The target is the uncharacterized protein YrhB from Escherichia coli: MITYHDAFAKANHYLDDADLPVVITLHGRFSQGWYFCFEAREFLETGDEAARLAGNAPFIIDKDSGEIHSLGTAKPLEEYLQDYEIKKATFGLP

The starting antibody Fv, numbered sequentially along each chain, is: VH: EVQLVQSGAEVKKPGESLKISCKGSGYIFLSYEIGWVRQMPGKGLEWMGIIYPLLLDIRYSPSFQGQVTISADKSITTAYLQWSSLKASDTAMYYCARIDPSIENAFAHWGQGTLVTVSS VL: DIVMTQTPLSSPVTLGQPASISCRSSQSLVDELGEVDLYWLQQRPGQPPRLLIYEASYRLSGVPDRFSGSGAGTDFTLKISRVEAEDVGVYYCMQNFQRPATFGGGTKVEIK

The predicted pose of the binder on its target:
């Protein structure tokens, strides 16, 4: 199992591999770990809609495995988190 | 470097309106929650409410709901605390504080405070 | 609302001696991930609050190692191993486990 400090560092490292600078925006905890939203630094600094990311699905870091799992953008974040919780409880994943 | 600079001290009478400010610099203003804290003379600290500027999501502590208005202006990276009609009991020091996600969302960055004095 | 109770209200201490400040929450501050949402702040006379400790026990960068935090569940302690003149002020515990965030009533540390 990992700590919040380790998870947050891992999230930032993961995002540092992006093709352009991004920043964690919203994040929080849920029963199986932490979730992270992000956006382009340029958009946040300038407000230029042309700089806004498309398809920047939130991701989670699992508290037990430390693995990163990308979610989706087709439904509310809370529904993706619930799906993950159910899948993990049912199948023991990850 | 993260800085929060608050507007200057205010001396007001009951019934007057007031809007005080907290200007953030050295960081991406939209990405971080900013909260307001009241400290009445000789008393402890009380959270008043928190704003997330990106979404304009404002959450008030119950005792302050309807008593003040929290807002933000992203174009000048400034959060505000506002009263429509001050009371003598609003005499206090007011601080703004910003969240720091790298240390588990602790409020690690504080403004210098704004003293508000309301007297008849 | 989660109530935070601090004791003592005032802690006069001889220079160079230890100080110990207690904080009790009305409910557990341990989240479902095992992390503790308890913070300690210092407010020196005439200054804004300053964060010292997060997650009950982790010192913020730049905070002297004479400050230490401990505890779990509902009972937390801030210790200053050797009080210095610059440590005079009021110390607050704070929870951000449940909104609204709440502070303890404060403990004044002073040199006697």
């Amino acid at each position: 199992m990992i700590t919040y400090h380790d998870a947050f560092a891992k999230a930032n490292h993961y995002l540092d591999d992006a093709d352009l600078p991004v920043v964690i925006t919203l994040h929080g905890r849920f029963s199986q770990g932490w979730y992270f939203c992000f956006e382009a630094r340029e958009f946040l600094e300038t407000g230029d809609e042309a700089a806004r990311l498309a398809g920047n699905a939130p991701f989670i870091i699992d508290k037990d495995s430390g693995e990163i799992h990308s979610l989706g953008t087709a439904k509310p974040l809370e529904e993706y988190l619930q799906d993950y919780e159910i899948k993990k409880a049912t199948f023991g994943l990850p | 470097e993260v800085q929060l600079v608050q507007s200057g001290a205010e001396v007001k009478k009951p019934g007057e309106s007031l809007k005080i400010s907290c200007k953030g610099s050295g960081y991406i203003f939209l990405s971080y929650e900013i909260g307001w804290v009241r400290q009445m003379p000789g008393k402890g600290l009380e959270w008043m409410g928190i704003i997330y500027p990106l979404l304009l999501d404002i959450r008030y502590s119950p005792s302050f709901q309807g008593q003040v208005t929290i807002s933000a202006d992203k174009s000048i990276t400034t959060a505000y605390l506002q009263w429509s009609s001050l009371k003598a009991s609003d005499t206090a020091m007011y601080y703004c504080a910003r969240i720091d996600p790298s240390i588990e969302n602790a409020f690690a960055h504080w403004g210098q405070g704004t003293l508000v004095t309301v007297s008849s | 609302d989660i109530v935070m109770t601090q004791t003592p209200l005032s802690s006069p201490v001889t220079l160079g001696q230890p100080a110990s400040i207690s904080c009790r929450s009305s409910q557990s501050l341990v989240d479902e991930l095992g992390e503790v949402d308890l913070y300690w702040l210092q407010q020196r006379p005439g200054q804004p609050p300053r964060l010292l400790i997060y997650e009950a026990s982790y010192r913020l960068s730049g905070v002297p190692d004479r400050f230490s935090g401990s505890g779990a569940g509902t009972d937390f302690t801030l210790k200053i191993s050797r009080v210095e003149a610059e440590d005079v002020g009021v110390y607050y515990c704070m929870q951000n486990f449940q909104r609204p965030a709440t502070f303890g009533g404060g403990t004044k540390v002073e040199i006697k």

Every structure and outcome here is a computed prediction, and none has been tested by experiment.

With tryptophan in place of heavy Leu30, histidine in place of heavy Ser31 and serine in place of heavy Asn105, does the antibody hold onto YrhB any better?

Result: No, its predicted hold is equally poor. CDR-H1 gains bulk and CDR-H3 loses a little, but neither design docks convincingly. The start remains the current lead.

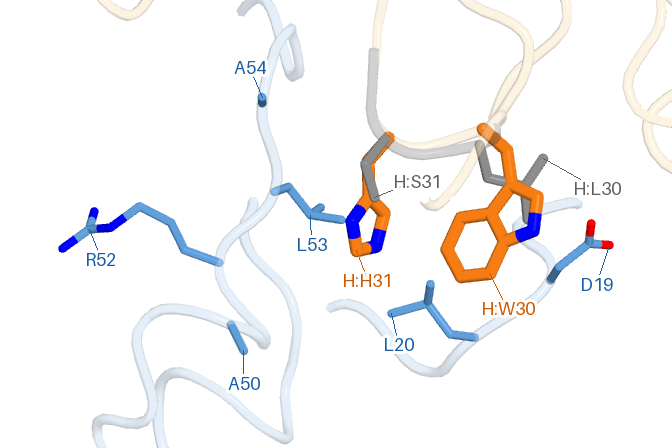
Heavy Trp30 and His31 (orange) and the overlaid old side chains (gray) appear with target Asp19, Leu20 and Arg52 (blue). These views use one predicted model apiece and draw its polar contacts as dashes; the text follows the consensus of the predictions, so the two can differ.

Do valine in place of both heavy Pro101 and Ser102, and histidine in place of light Leu33, represent an improvement?

Result: No, modelled binding is neither better nor worse. A greasier CDR-H3 and a more polar CDR-L1 leave the antibody's placement uncertain.

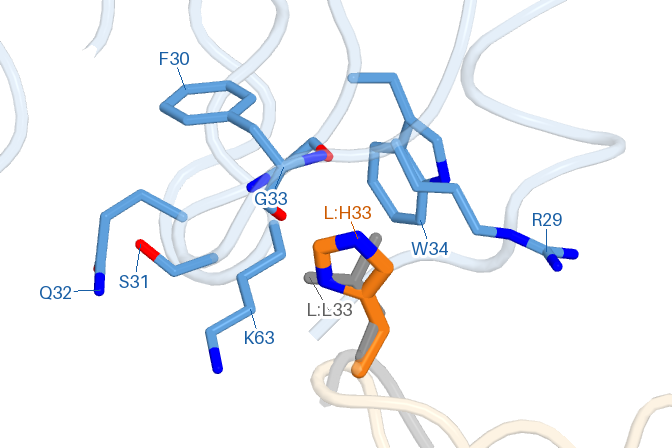
Light His33 is shown with target Arg29 through Trp34 and Lys63.

Does the variant with phenylalanine in place of light Ala101 bind more tightly than the current lead?

Result: No, it is predicted to bind just as poorly. The added ring in CDR-L3 brings no reliable interface.

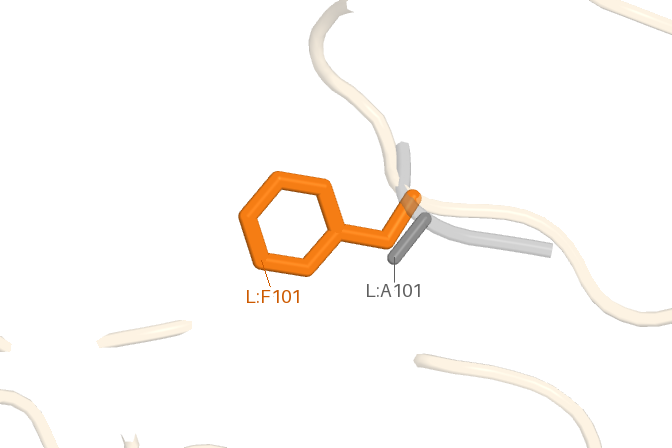
Light Phe101 is shown, with no target residue near enough to draw.

Does tyrosine in place of light Leu33 raise binding?

Result: It doesn't; computed binding is flat. Tyrosine offers CDR-L1 a ring and a hydroxyl, but no partner can be assigned to either.

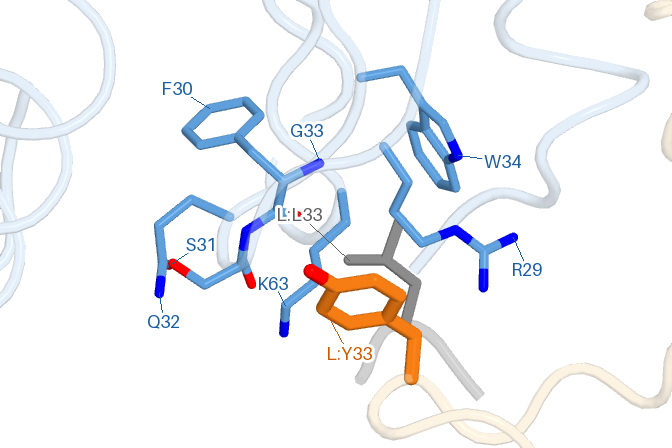
Light Tyr33 appears with target Arg29 through Trp34 and Lys63.

Should glutamine in place of heavy Leu54 go into an affinity-maturation round?

Result: Optional at best; predicted binding seems unaffected. Making this CDR-H2 position polar leaves the docking unresolved, and the mutation is dropped.

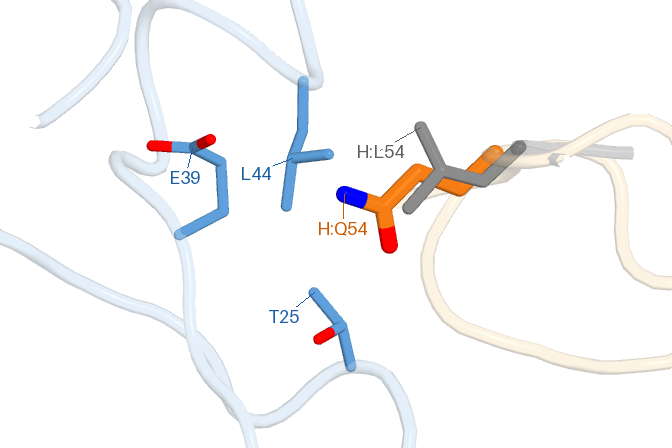
Heavy Gln54 is drawn with target Thr25, Glu39 and Leu44.

With tryptophan in place of both heavy Tyr32 and Pro101, and lysine in place of light Asp31, does the hold on the target change?

Result: No, the modelled hold is as poor as before. Large rings in CDR-H1 and CDR-H3, with a charge reversal in CDR-L1, yield no trustworthy complex.

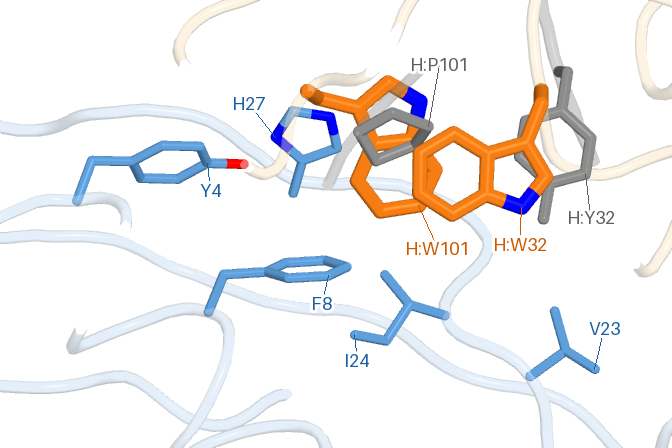
Heavy Trp32 and Trp101 appear with target Tyr4, Phe8, Ile24 and His27.

Is binding improved by valine in place of heavy Glu104, tryptophan in place of light Asp31 and tyrosine in place of light Glu32?

Result: No, the prediction is no better and no worse. Trading negative charges in CDR-H3 and CDR-L1 for these more hydrophobic groups does not settle where the antibody sits.

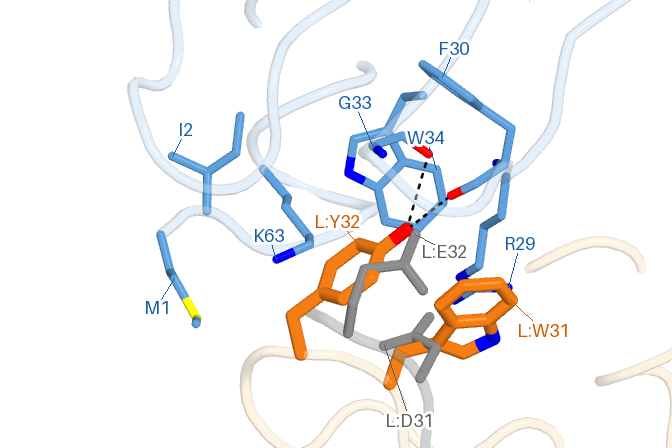
Light Trp31 and Tyr32, with the old binder overlaid, appear with target Arg29, Phe30 and Trp34.

Does a variant with methionine in place of both heavy Leu55 and Ile103, and glutamine in place of light Phe97, bind more tightly?

Result: No, it is expected to bind equally poorly. CDR-H2 and CDR-H3 gain flexible side chains and CDR-L3 loses a ring, with no dependable contacts to interpret.

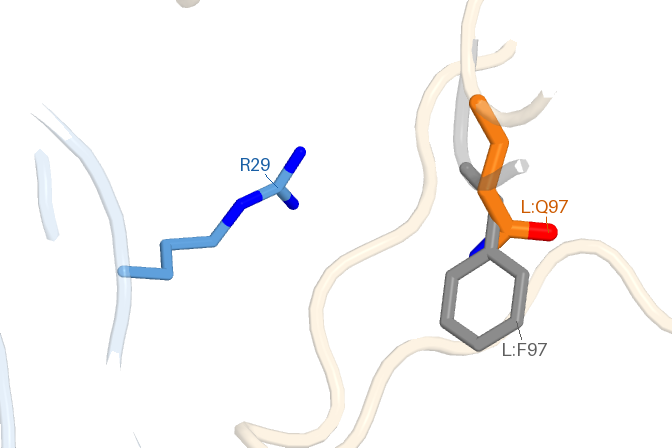
Light Gln97 is shown with target Arg29.

Do glutamine in place of heavy Leu54, leucine in place of heavy Asn105 and methionine in place of light Glu55 raise binding?

Result: They don't; predicted binding stays flat. Pairing the CDR-H2 glutamine with nonpolar residues in CDR-H3 and CDR-L2 still gives no clear binding mode.

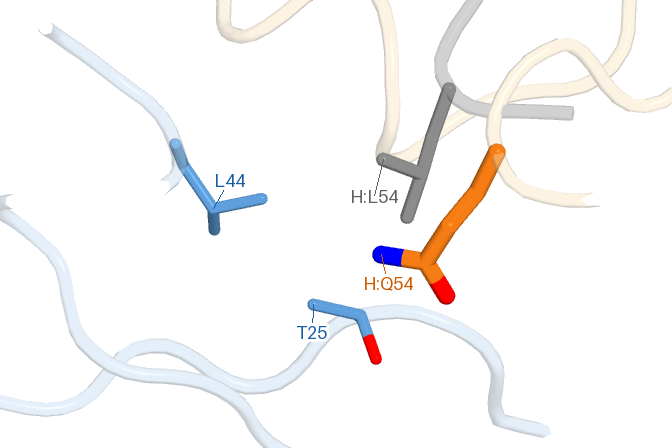
Heavy Gln54 appears with target Thr25 and Leu44.

Should affinity maturation take up tyrosine in place of both heavy Ser31 and light Glu32, with phenylalanine in place of light Leu33?

Result: It need not; computed binding seems unchanged. Extra aromatic surface on CDR-H1 and CDR-L1 fails to define an interface.

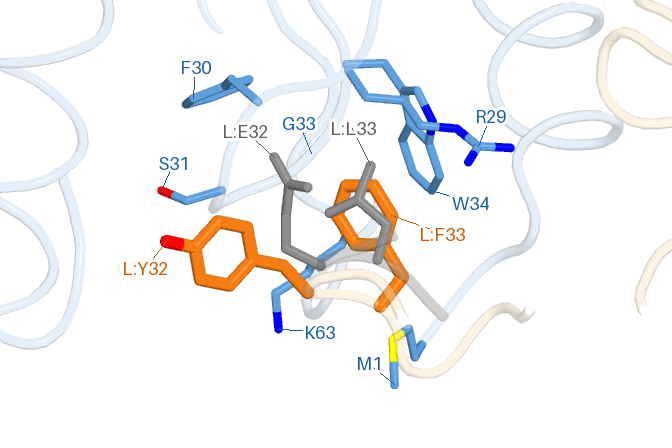
Light Tyr32 and Phe33 are drawn with target Arg29, Phe30, Ser31 and Trp34.

Does the antibody hold on any better with histidine in place of heavy Asn105, phenylalanine in place of light Leu33 and leucine in place of light Asn96?

Result: No, its predicted hold is just as poor. These mutations in CDR-H3, CDR-L1 and CDR-L3 leave its orientation in doubt, and the start is still the current lead.

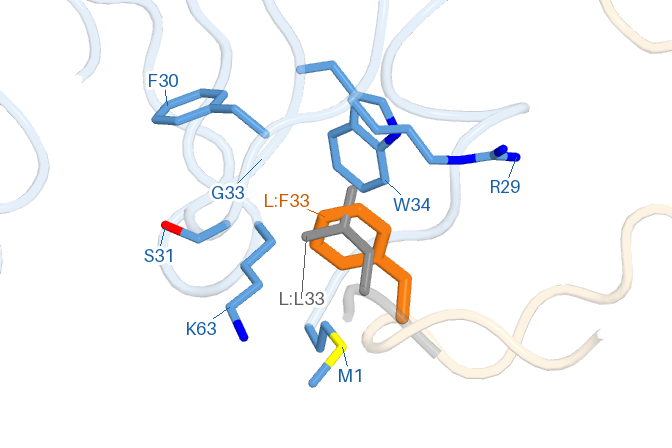
Light Phe33 is shown with target Arg29, Gly33, Trp34 and Lys63.

Do tyrosine in place of heavy Ile103, phenylalanine in place of heavy Glu104 and tyrosine in place of light Glu35 represent an improvement?

Result: Yes, a predicted improvement, and this variant becomes the current lead. A defined interface now appears. In CDR-H3, heavy Phe104 nestles against target Tyr4, His27, Gly28 and Arg29, and its backbone hydrogen-bonds to that histidine. In CDR-L1, light Tyr35 lies against target Thr3 and Trp34 and hydrogen-bonds to the backbone of target Ile2. Heavy Tyr103 finds no consistent partner. A ring at heavy 104 plausibly suits its partly aromatic surroundings better than a carboxylate, which is costly to bury, but the mutations arrive together and none can claim the gain alone.

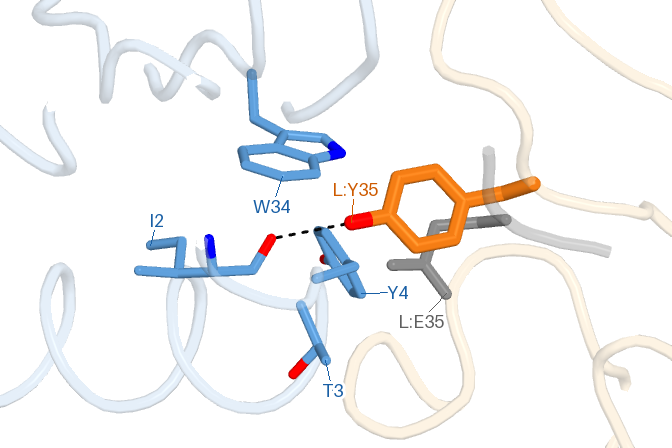
Light Tyr35 appears with target Ile2, Thr3, Tyr4 and Trp34.

Does the variant with tryptophan in place of light Asp31, histidine in place of light Glu32 and arginine in place of light Tyr35 bind more tightly than the current lead?

Result: No, it is predicted to bind far less tightly and is set aside. In the current lead, light Asp31 forms a salt bridge with target Arg29, light Glu32 grazes target Ser31, and light Tyr35 meets target Ile2, Thr3 and Trp34. The variant can no longer be placed reliably. Removing acids and adding a positive charge near target Arg29 is a likely cause, although no single mutation is isolated.

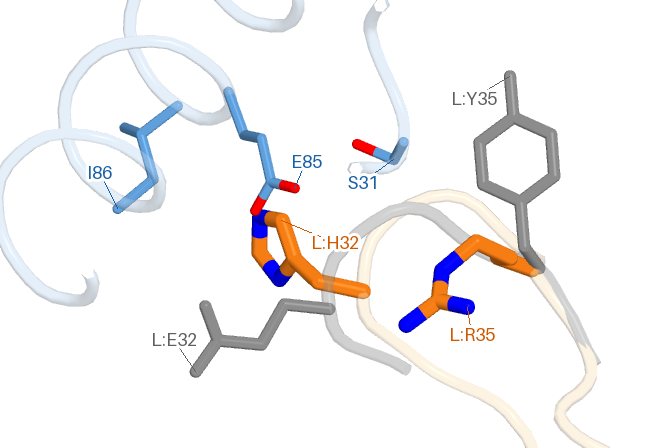
Light His32 and Arg35, with the old binder overlaid, appear with target Ser31, Glu85 and Ile86.

Does isoleucine in place of heavy Ser31 raise binding?

Result: It does, by a large predicted margin, making this variant the current lead. The CDR-H1 serine only brushes target Val23, Ile24, Thr25 and Leu44, whereas isoleucine rests against that leucine. A branched hydrocarbon probably suits this largely nonpolar patch better than a small hydroxyl. Yet heavy Tyr52 loses its hydrogen bond to the target Thr25 backbone, and heavy Leu54 loses its packing with target Thr25 and Leu44, so the contacts do not fully explain the size of the gain.

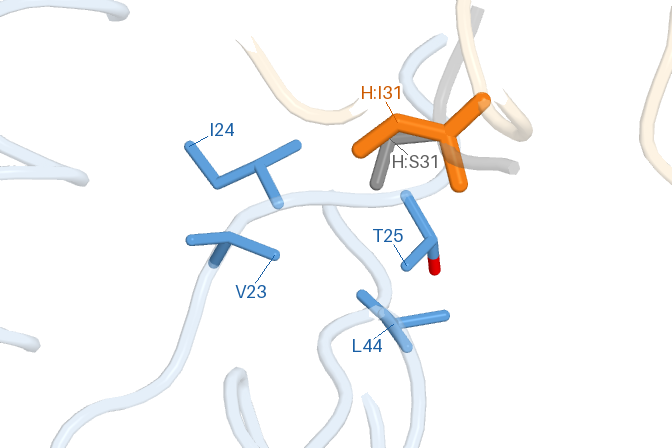
Heavy Ile31 is drawn with target Val23, Ile24, Thr25 and Leu44.

Should aspartate in place of heavy Ile28, histidine in place of heavy Ile31 and leucine in place of light Tyr58 go into affinity maturation?

Result: No; together they seem to undermine predicted binding severely, and the current lead stands. Heavy Ile28 lies across target Val23, Arg41, Leu44 and Glu45, while aspartate offers only a salt bridge to the arginine. Heavy His31 keeps contact with target Leu44, adds Val23 and hydrogen-bonds to Glu45. Light 58, in CDR-L2, meets target Thr3 either way.

Elsewhere, heavy Leu30, Leu54 and Ser102 gain contacts, but heavy Phe104 lets go of target His27, and heavy Pro101 loses its backbone hydrogen bond to target Tyr4. The new interactions apparently cannot repay a less hydrophobic CDR-H1 and a disturbed CDR-H3.

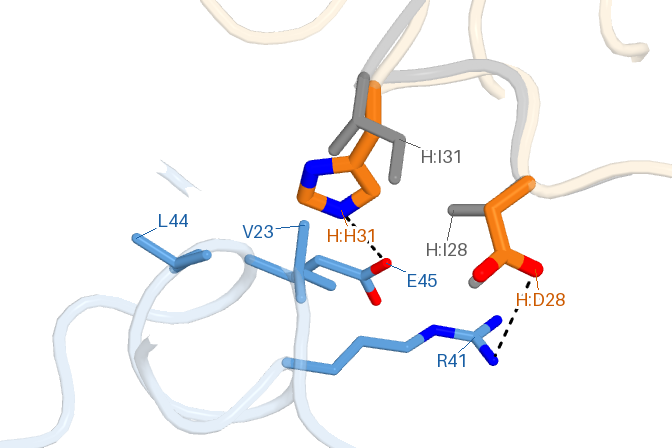
Heavy Asp28 and His31, with the old binder overlaid, appear with target Val23, Arg41, Leu44 and Glu45.

With arginine in place of heavy Pro101, isoleucine in place of heavy Tyr103 and glutamate in place of light Tyr35, does the antibody still hold on as well as before?

Result: Yes, and it is predicted to hold even better, so these mutations are kept. Like proline, heavy Arg101 touches target Phe8 and hydrogen-bonds through its backbone to target Tyr4. It also reaches target Ile24 and His27, hydrogen-bonding to that histidine and to the target Thr25 backbone. Its length and polar tip may explain the gain, though it is not tested alone.

The other mutations restore starting residues. Heavy Ile103 skims target Tyr4, where tyrosine leaned on target His5. Light Glu35 gives up the tyrosine's contacts, by now target Arg29 and Trp34, to press against target Tyr4 and hydrogen-bond to its backbone. Meanwhile heavy Ile31, Tyr52 and Leu54 engage target Thr25. Heavy Ile28 loses target Leu44, light Leu33 loses target Phe30, and light Glu55 loses a salt bridge to target Arg29.

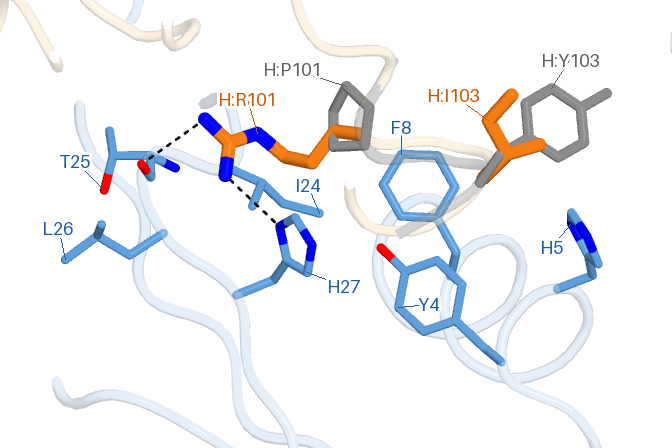
Heavy Arg101 and Ile103 are shown with target Tyr4, Phe8, Ile24, Thr25 and His27.

This variant is the best overall, with a confident modelled interface and far better predicted binding than the start: VH: EVQLVQSGAEVKKPGESLKISCKGSGYIFLIYEIGWVRQMPGKGLEWMGIIYPLLLDIRYSPSFQGQVTISADKSITTAYLQWSSLKASDTAMYYCARIDRSIFNAFAHWGQGTLVTVSS VL: DIVMTQTPLSSPVTLGQPASISCRSSQSLVDELGEVDLYWLQQRPGQPPRLLIYEASYRLSGVPDRFSGSGAGTDFTLKISRVEAEDVGVYYCMQNFQRPATFGGGTKVEIK

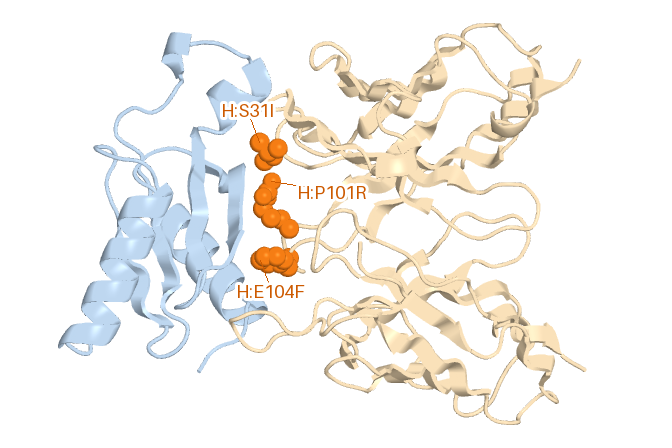
The whole complex shows YrhB in pale blue and the antibody in pale orange, with the changed side chains, heavy Ile31, Arg101 and Phe104, as orange spheres.

So what does YrhB want from a binder? The predictions favor aliphatic side chains at heavy 28, 30, 31 and 54 around target Val23, Thr25 and Leu44, with Ile31 the only gain traced to a single mutation. Near target Tyr4 and His27, they favor an aromatic ring at heavy 104 and a long hydrogen-bond donor at heavy 101, which joins heavy Tyr52 in bonding to the target Thr25 backbone. On the light chain, they favor acids at 31 and 37 facing target Arg29, with light Leu33 against target Trp34. Judging from combined mutations, they disfavor aspartate and histidine on the nonpolar face of CDR-H1, and shifting CDR-L1 toward positive charge beside target Arg29.